Nanobody design against a putative chorismate pyruvate-lyase

This site posed a problem of mixed chemistry. Aromatic and aliphatic side chains on the target's strands lay among arginines and lysine, while the neighbouring loops carried aspartates. A binder had to cover the nonpolar surface while accommodating charges of both signs. The target was a putative chorismate pyruvate-lyase from Methylopumilus, possibly just one domain of it, and the binder was a nanobody.

Target sequence: MSWLLSPPVQGNKLSWLMEEGSLTERLKKEFDDVKVEVVYEGAYLLDKSFYMREVFLKSNDSPKVFARTLVKKEDLQEVWSSLKNLGDQSLATILFNSPEIKKISVFYKELFLDDSIFAHINALSPIHQKSLWARRSSWEKQGTYLELLEIFL

Starting nanobody: QVQLQESGGGSVQAGGSLKLSCAASGRTLSLYDMGWFRQAPGQDREFVATILQVGMEMYADSVKGRFTISRDNAKNTGYLQMNSLKPEDTAVYYCAATDDFLDFTVESVDYWGQGTQVTVSS

This is the structural model for those sequences.
């Protein structure tokens, strides 16, 4: 199933998928004890010139969102340097606090067990749902890019 | 569905260059992350290079600095420019496409080409 410009869903699920602001701030408004758990931060396995960061956004230790960020390491030296010091803070603190950062695309996909990212998340934290919705967004700053994948648990 | 067809393979002496093409049909290649894998006799398919939808390029360490991936969305075609070829680059090269962001791995590829032989002689 290919990535879609609009998710064919309704109601609360659509409202979350179409959230244009910080998912972390929205989680904090609707859930208790929201925290970021970093499960991987380092070199991307396929190309070590890339930095990858994977997190769960959790409420009361229950994962609500899985997020993967990819950016070129050379861009961490200047343009995306704030990522290096993010620690257990949300990526949203960077994306929505800098007017020079622009979202240039977003796509949606329903994921199933035979999708490799679904299997990856399931190995980290067991998934009980039959399917999950994902959104992929690309962000631009000064001619460089950041790829963000968000999966709603 | 996307169908992928490679071309541009052949024989070349070490130090030479080849440019592979991957023509896509059925759907636009710009909707996918696309890339190249290769398989030498008796080996597993291994990652060579990928170019993401947004144009970010990634390379295996063994080819970095020698190979360049690109695509031309108007022609619905991807390319792999291979320079400074070594006998170790001898393999069947496969074009691949996926809409999965996790990793560009053999398991994550949704569509494969038929493969094109590249032979590098010393």
């Amino acid at each position: 199933m290919s990535w879609l410009l609009s998710p064919p869903v309704q109601g609360n699920k659509l409202s979350w998928l179409m959230e244009e602001g910080s998912l972390t701030e929205r989680l904090k408004k609707e859930f208790d004890d929201v925290k970021v758990e970093v499960v991987y931060e380092g070199a991307y396995l396929l190309d070590k010139s890339f930095y990858m960061r994977e997190v769960f956004l959790k409420s009361n230790d229950s994962p609500k969102v899985f997020a993967r960020t990819l950016v070129k390491k050379e861009d961490l030296q200047e343009v995306w340097s704030s990522l290096k010091n993010l620690g257990d803070q949300s990526l949203a603190t960077i994306l929505f606090n800098s007017p020079e950062i622009k979202k240039i695309s977003v796509f949606y996909k329903e994921l199933f067990l035979d999708d490799s990212i679904f299997a990856h998340i399931n190995a980290l934290s067991p998934i009980h749902q039959k399917s999950l919705w994902a959104r992929r967004s690309s962000w631009e700053k000064q001619g460089t890019y950041l790829e963000l994948l968000e999966i709603f648990l | 569905q996307v169908q992928l067809q490679e071309s541009g393979g052949g024989s070349v002496q070490a130090g030479g260059s080849l440019k592979l093409s991957c023509a896509a049909s059925g759907r636009t290649l710009s909707l996918y992350d696309m890339g190249w894998f290769r398989q030498a006799p008796g080996q597993d398919r291994e990652f060579v290079a990928t170019i993401l939808q947004v144009g970010m390029e990634m390379y295996a360490d063994s080819v970095k600095g020698r190979f360049t991936i690109s695509r031309d969305n108007a022609k619905n075609t991807g390319y792999l420019q291979m320079n400074s070829l070594k006998p170790e680059d001898t393999a069947v090269y496969y074009c691949a496409a996926t809409d999965d962001f996790l990793d560009f791995t053999v398991e994550s590829v949704d569509y494969w080409g038929q493969g094109t032989q590249v032979t590098v002689s010393s």

All structures and binding changes here were predictions from a computational model, and none was observed experimentally. Numbering ran sequentially along each chain, without an antibody scheme. Each round made replacements in the nanobody and was compared with the parent sequence, the best design up to that point.

Round 1. The D100Q variant was predicted to bind the target better than the parent sequence. In CDR3, Asp100 had hydrogen-bonded to the target's Ser116, including its backbone, but sat near the like charge of target Asp115. Gln100 kept those bonds without the charge, which may have helped in this background. D100Q was carried forward.

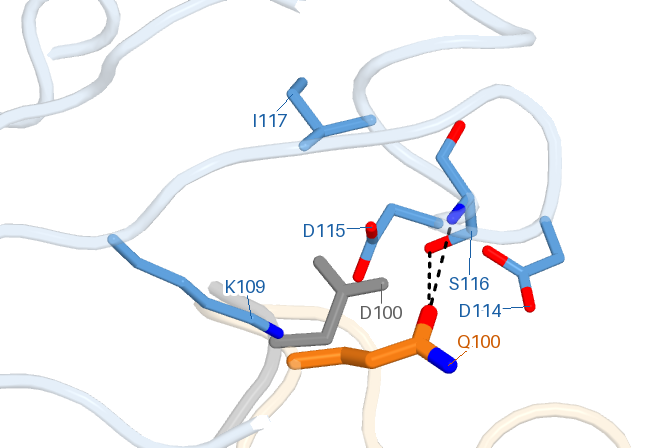
D100Q near target Asp114, Asp115 and Ser116, with the old side chain gray, the new one orange and target residues blue. In every panel, a dashed line is a polar contact in that particular model; a bond that most other predictions lack is treated as absent in the text.

Round 2. In silico, the V54N variant's affinity was about on par with that of the parent sequence. Val54 in CDR2 had rested against the target's Glu147, whereas Asn54 hydrogen-bonded to both Glu147 and Ser138. Binder Met56 lost its contact with Glu147. The new bonds may only have repaid the cost of removing water from an amide. Val54 stayed.

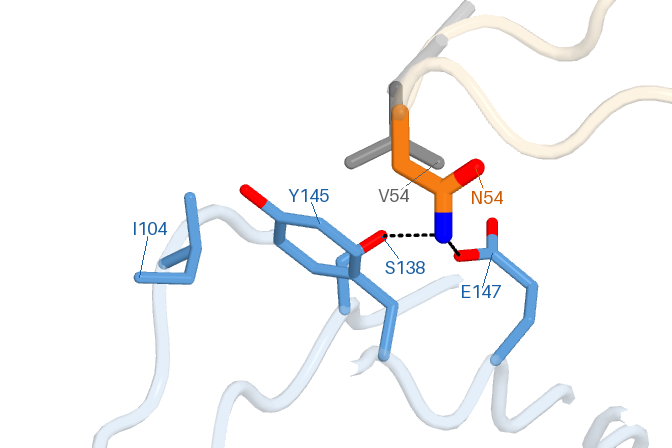
V54N with target Ser138, Tyr145 and Glu147.

Round 3. In a word, the predicted effect of D103A was neutral. Asp103 in CDR3 had formed a hydrogen bond with the target's Ser116, while Ala103 merely grazed that serine and Tyr44. The bond therefore seemed to contribute little, and the parent sequence stood.

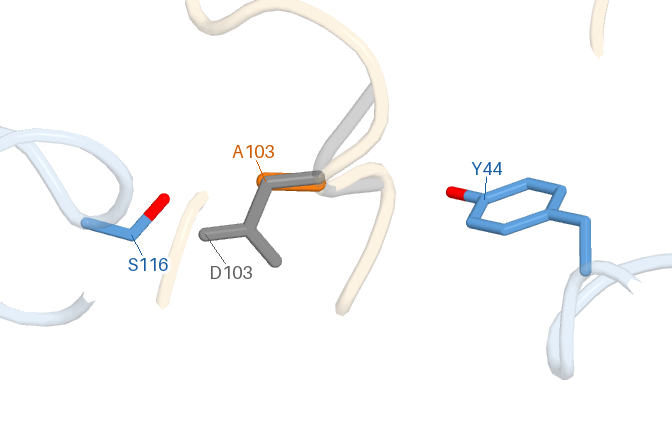
D103A with target Tyr44 and Ser116.

Round 4. When the binder took on D103E, the modelled result was essentially no change in binding. The longer Glu103 formed a salt bridge with the target's Arg68 and leaned on Ser116 instead of hydrogen-bonding to it. Together with the alanine result, this suggested a tolerant position. Asp103 was retained.

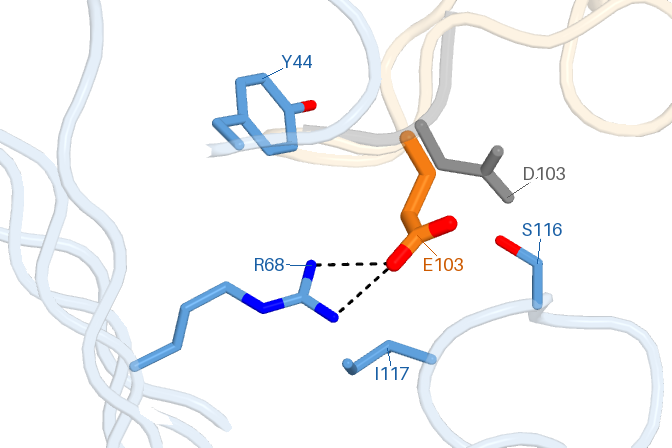
D103E with target Tyr44, Arg68 and Ser116.

Round 5. The variant carrying M56I and D99W was computed to be a worse binder than the parent sequence. In CDR2, Ile56 kept the methionine's contacts with target Phe50 and Glu147 and added Tyr145. In CDR3, Trp99 lay against target Ser2 and Trp3 but gave up the aspartate's salt bridge and backbone hydrogen bond to Lys109. That loss was a plausible cause, although neither replacement was tested alone. Both were dropped.

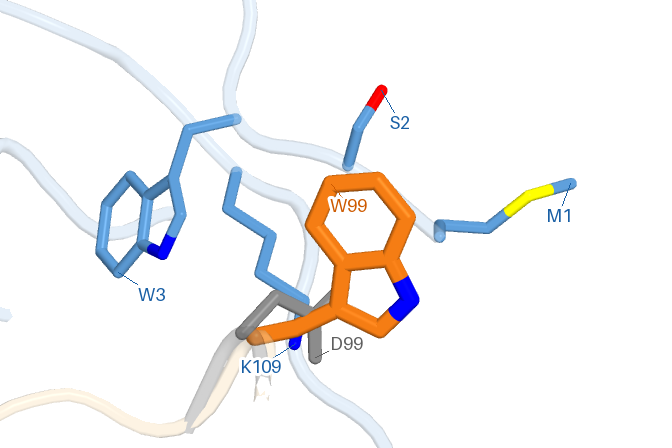
D99W with target Ser2, Trp3 and Lys109.

Round 6. With L102F, predicted affinity declined relative to the parent sequence. Leu102 in CDR3 had nestled against the target's Tyr44, Arg68 and Leu70. Phe102 kept the backbone hydrogen bond to Tyr44 but no longer packed against it, and binder Gln100 traded a hydrogen bond with target Ser116 for one with Asp115. The rigid ring may have been too bulky for the loop to sit as before. It was not kept.

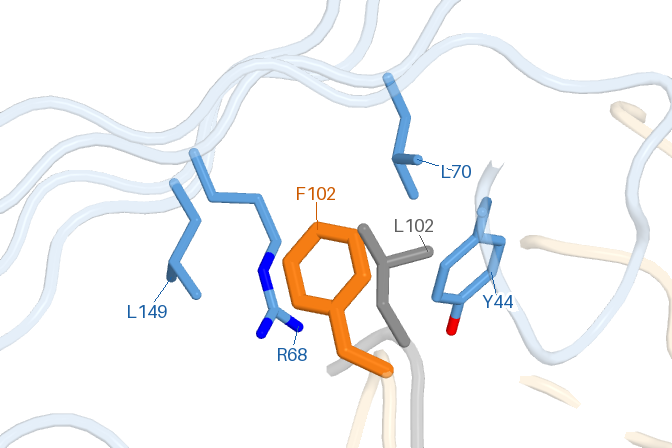
L102F with target Tyr44, Arg68 and Leu70.

Round 7. The one-word verdict on M58I, as modelled, was worse. Met58 in CDR2 had touched the target's Tyr44, Asp47, Phe50 and Leu70. Ile58 exchanged Leu70 for Leu46, and binder Asp99 lost its backbone bond to target Lys109. A side chain branched so close to the backbone perhaps fitted poorly, though the contacts did not establish this. Met58 stayed.

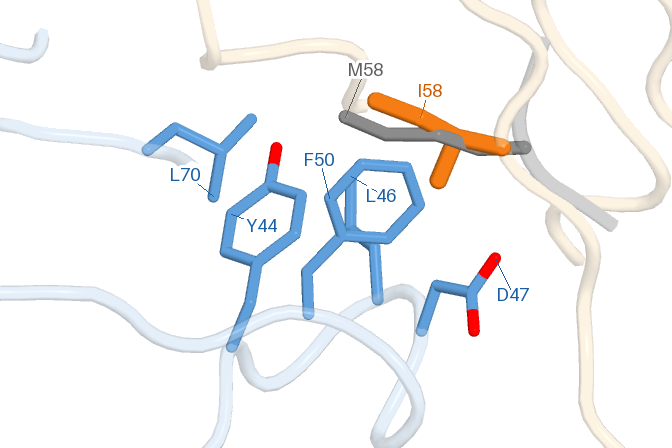
M58I with target Tyr44, Leu46, Asp47, Phe50 and Leu70.

Round 8. Giving the binder D33Q left computed binding about the same. Asp33 in CDR1 had formed a salt bridge with the target's Arg136, whereas Gln33 made no lasting contact, and several CDR3 contacts shifted. The bridge appeared dispensable, possibly because pairing the charges barely outweighed their lost hydration. The parent sequence was unchanged.

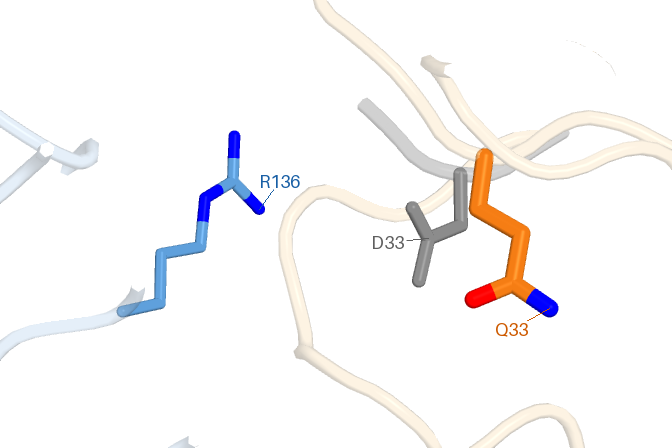
D33Q with target Arg136.

Round 9. The variant with V54Y and M58K was predicted to be a far worse binder than the parent sequence. It could not be placed reliably on the target, so no new contacts could be read. A large ring had replaced the valine beside target Glu147, and a charge had replaced the methionine among target Tyr44, Phe50 and Leu70. Either could have been disruptive, and both were discarded.

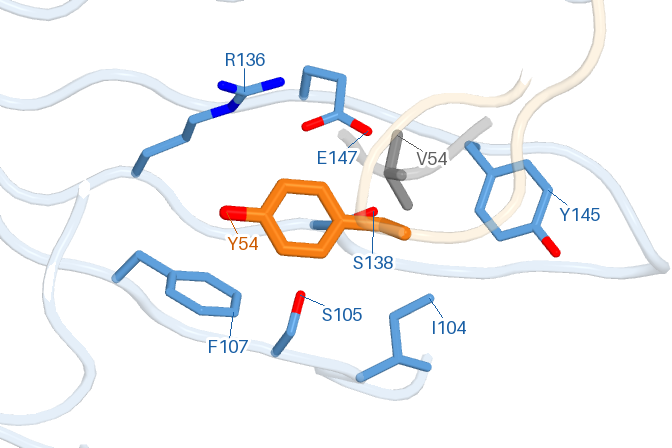
V54Y with target Phe107, Ser138, Tyr145 and Glu147.

Round 10. With E57A and L102G together, in silico affinity improved over the parent sequence. Position 57 in CDR2 only brushed target Asp47 and Phe50, before and after. Gly102 shed the leucine's packing but kept the backbone bond to target Tyr44. Binder Phe101 gained contact with target Arg68 and Leu70, while Met58 lost Leu70. Glycine may have made room for its aromatic neighbour, though removing a negative charge near Asp47 could also have helped. Both replacements were carried forward.

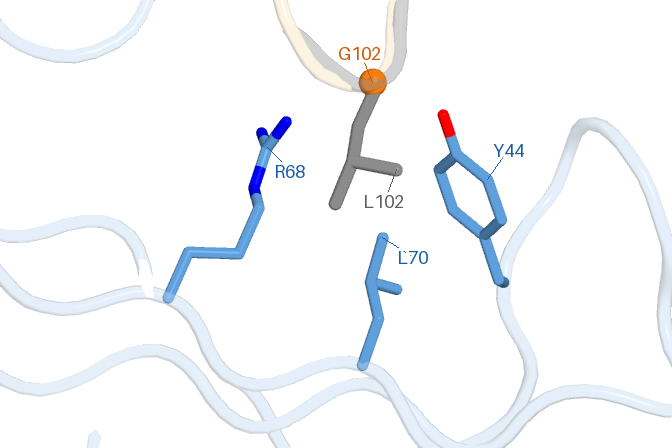
L102G with target Tyr44, Arg68 and Leu70.

Round 11. Summed up briefly, the prediction for M58I with F101Q was far worse. No trustworthy binding arrangement emerged. Phe101 had lain against the target's Arg68, Leu70, Arg136, Glu147 and Leu149, a broad surface that a polar glutamine would probably cover poorly. However, M58I had already been unfavorable alone, so the damage could not be assigned wholly to F101Q. Neither was kept.

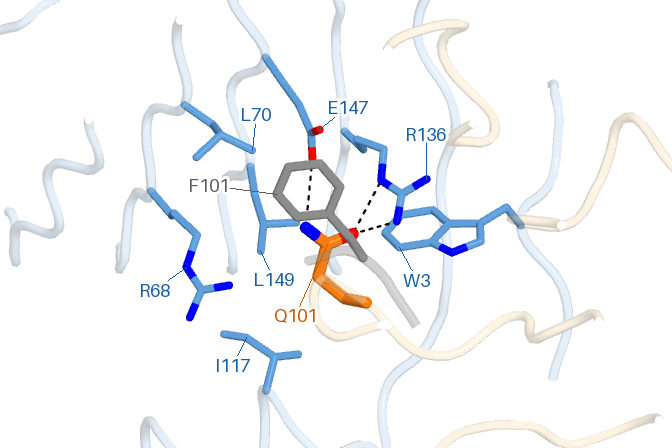
F101Q with target Arg68, Leu70, Arg136 and Leu149.

Round 12. Adding A57T and Q100H brought a predicted loss of binding. Thr57, like the alanine, remained at the fringe of the interface. His100 hydrogen-bonded to the target's Asp114 and lay against Asp114 and Asp115, abandoning the glutamine's bonds to Ser116. That exchange seemed the likelier cause, but it was not isolated. The parent sequence stood.

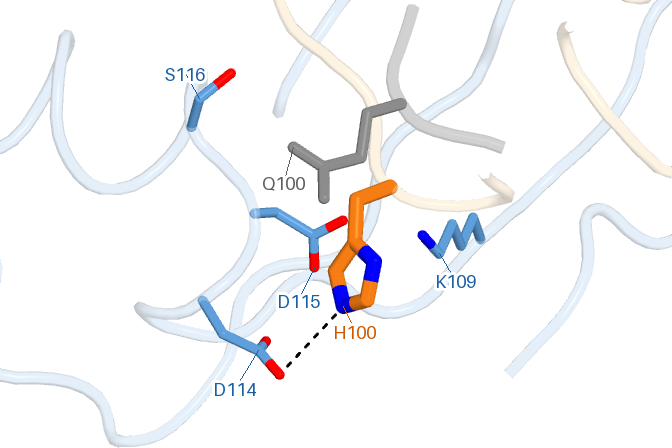
Q100H with target Asp114, Asp115 and Ser116.

Round 13. The Q53M variant was modelled as a better binder than the parent sequence. Gln53 in CDR2 had packed only against the target's Phe107, while Met53 also reached Trp3 and Arg136. A flexible, nonpolar side chain plausibly suited these aromatic rings and the arginine's hydrocarbon stem better than an amide did. Q53M was carried forward.

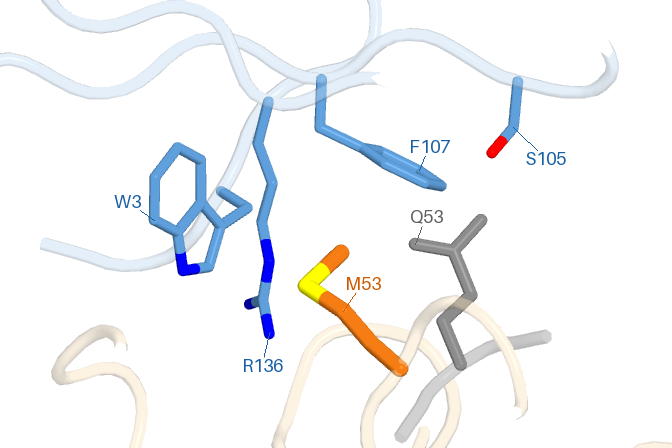
Q53M with target Trp3, Phe107 and Arg136.

Round 14. With M58L and Q100D, computed affinity was roughly level with that of the parent sequence. Leu58 kept the methionine's contacts and added target Leu46. Asp100 preserved the bonds to target Ser116 but again approached Asp115, while binder Asp99 ceased to lie near that charge. Either the replacements offset each other or aspartate cost less here than round 1 had implied. Neither was adopted.

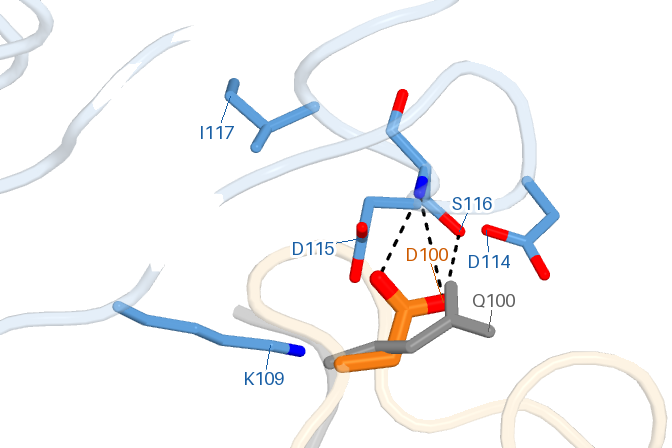
Q100D with target Lys109, Asp115 and Ser116.

Round 15. In a word, the prediction for D33P with A57E was better. Pro33 gave up the salt bridge to the target's Arg136 and settled against Trp3, as did binder Tyr32. Binder Met53 shifted from target Trp3 and Phe107 toward Glu147. The restored Glu57 still made only glancing contact. Proline often sits well against an indole ring, making it the likelier contributor, although it was not tested alone. Both replacements were kept.

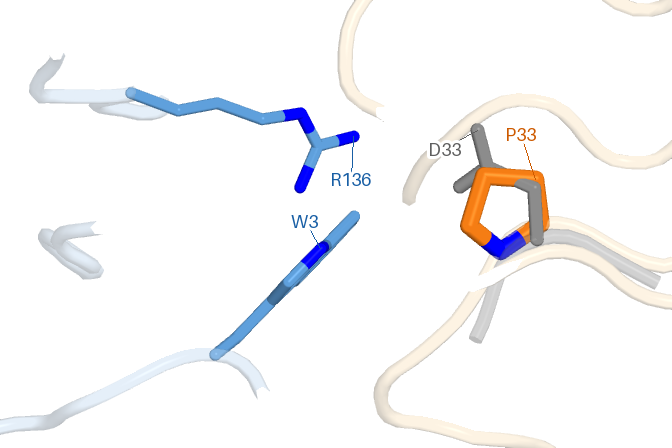
D33P with target Trp3 and Arg136.

This variant was the best overall and was predicted to bind far better than the start, with a confidently modelled interface. It carried D33P, Q53M, D100Q and L102G, position 57 having returned to glutamate.

Final nanobody: QVQLQESGGGSVQAGGSLKLSCAASGRTLSLYPMGWFRQAPGQDREFVATILMVGMEMYADSVKGRFTISRDNAKNTGYLQMNSLKPEDTAVYYCAATDQFGDFTVESVDYWGQGTQVTVSS

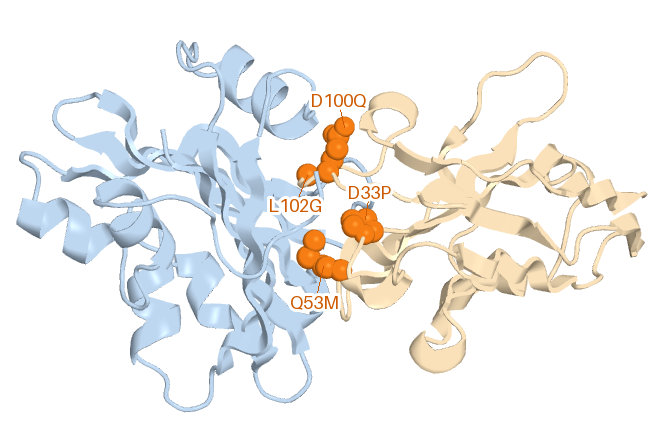
The final complex, with the target pale blue, the binder pale orange and side chains that differ from the start as orange spheres.

The predictions favored nonpolar coverage of the target's strands and Trp3. Binder Phe101 appeared central, finally contacting target Trp3, Phe107 through Lys109, Ala134 through Arg136, and Leu149. The best design paired this aromatic side chain with glycine at 102, methionine at 53 and proline at 33. Binder Met56 and Met58 covered the area around target Phe50, and leucine at 58 was tolerated in combination.

The favored polar pattern was a neutral amide at binder position 100, bonded to target Ser116, with Asp99 holding the target's Trp3 and Lys109 through backbone bonds. Binder Tyr59 and Lys64 engaged target Asp47, but were never varied. Added polar contacts at binder positions 54 and 103 brought no predicted gain, and the salt bridge from 33 was expendable.

The predictions argued directly against phenylalanine at binder position 102 and isoleucine at 58. On the weaker evidence of paired replacements, they also discouraged tyrosine at 54, lysine at 58, tryptophan at 99, histidine at 100 and glutamine at 101.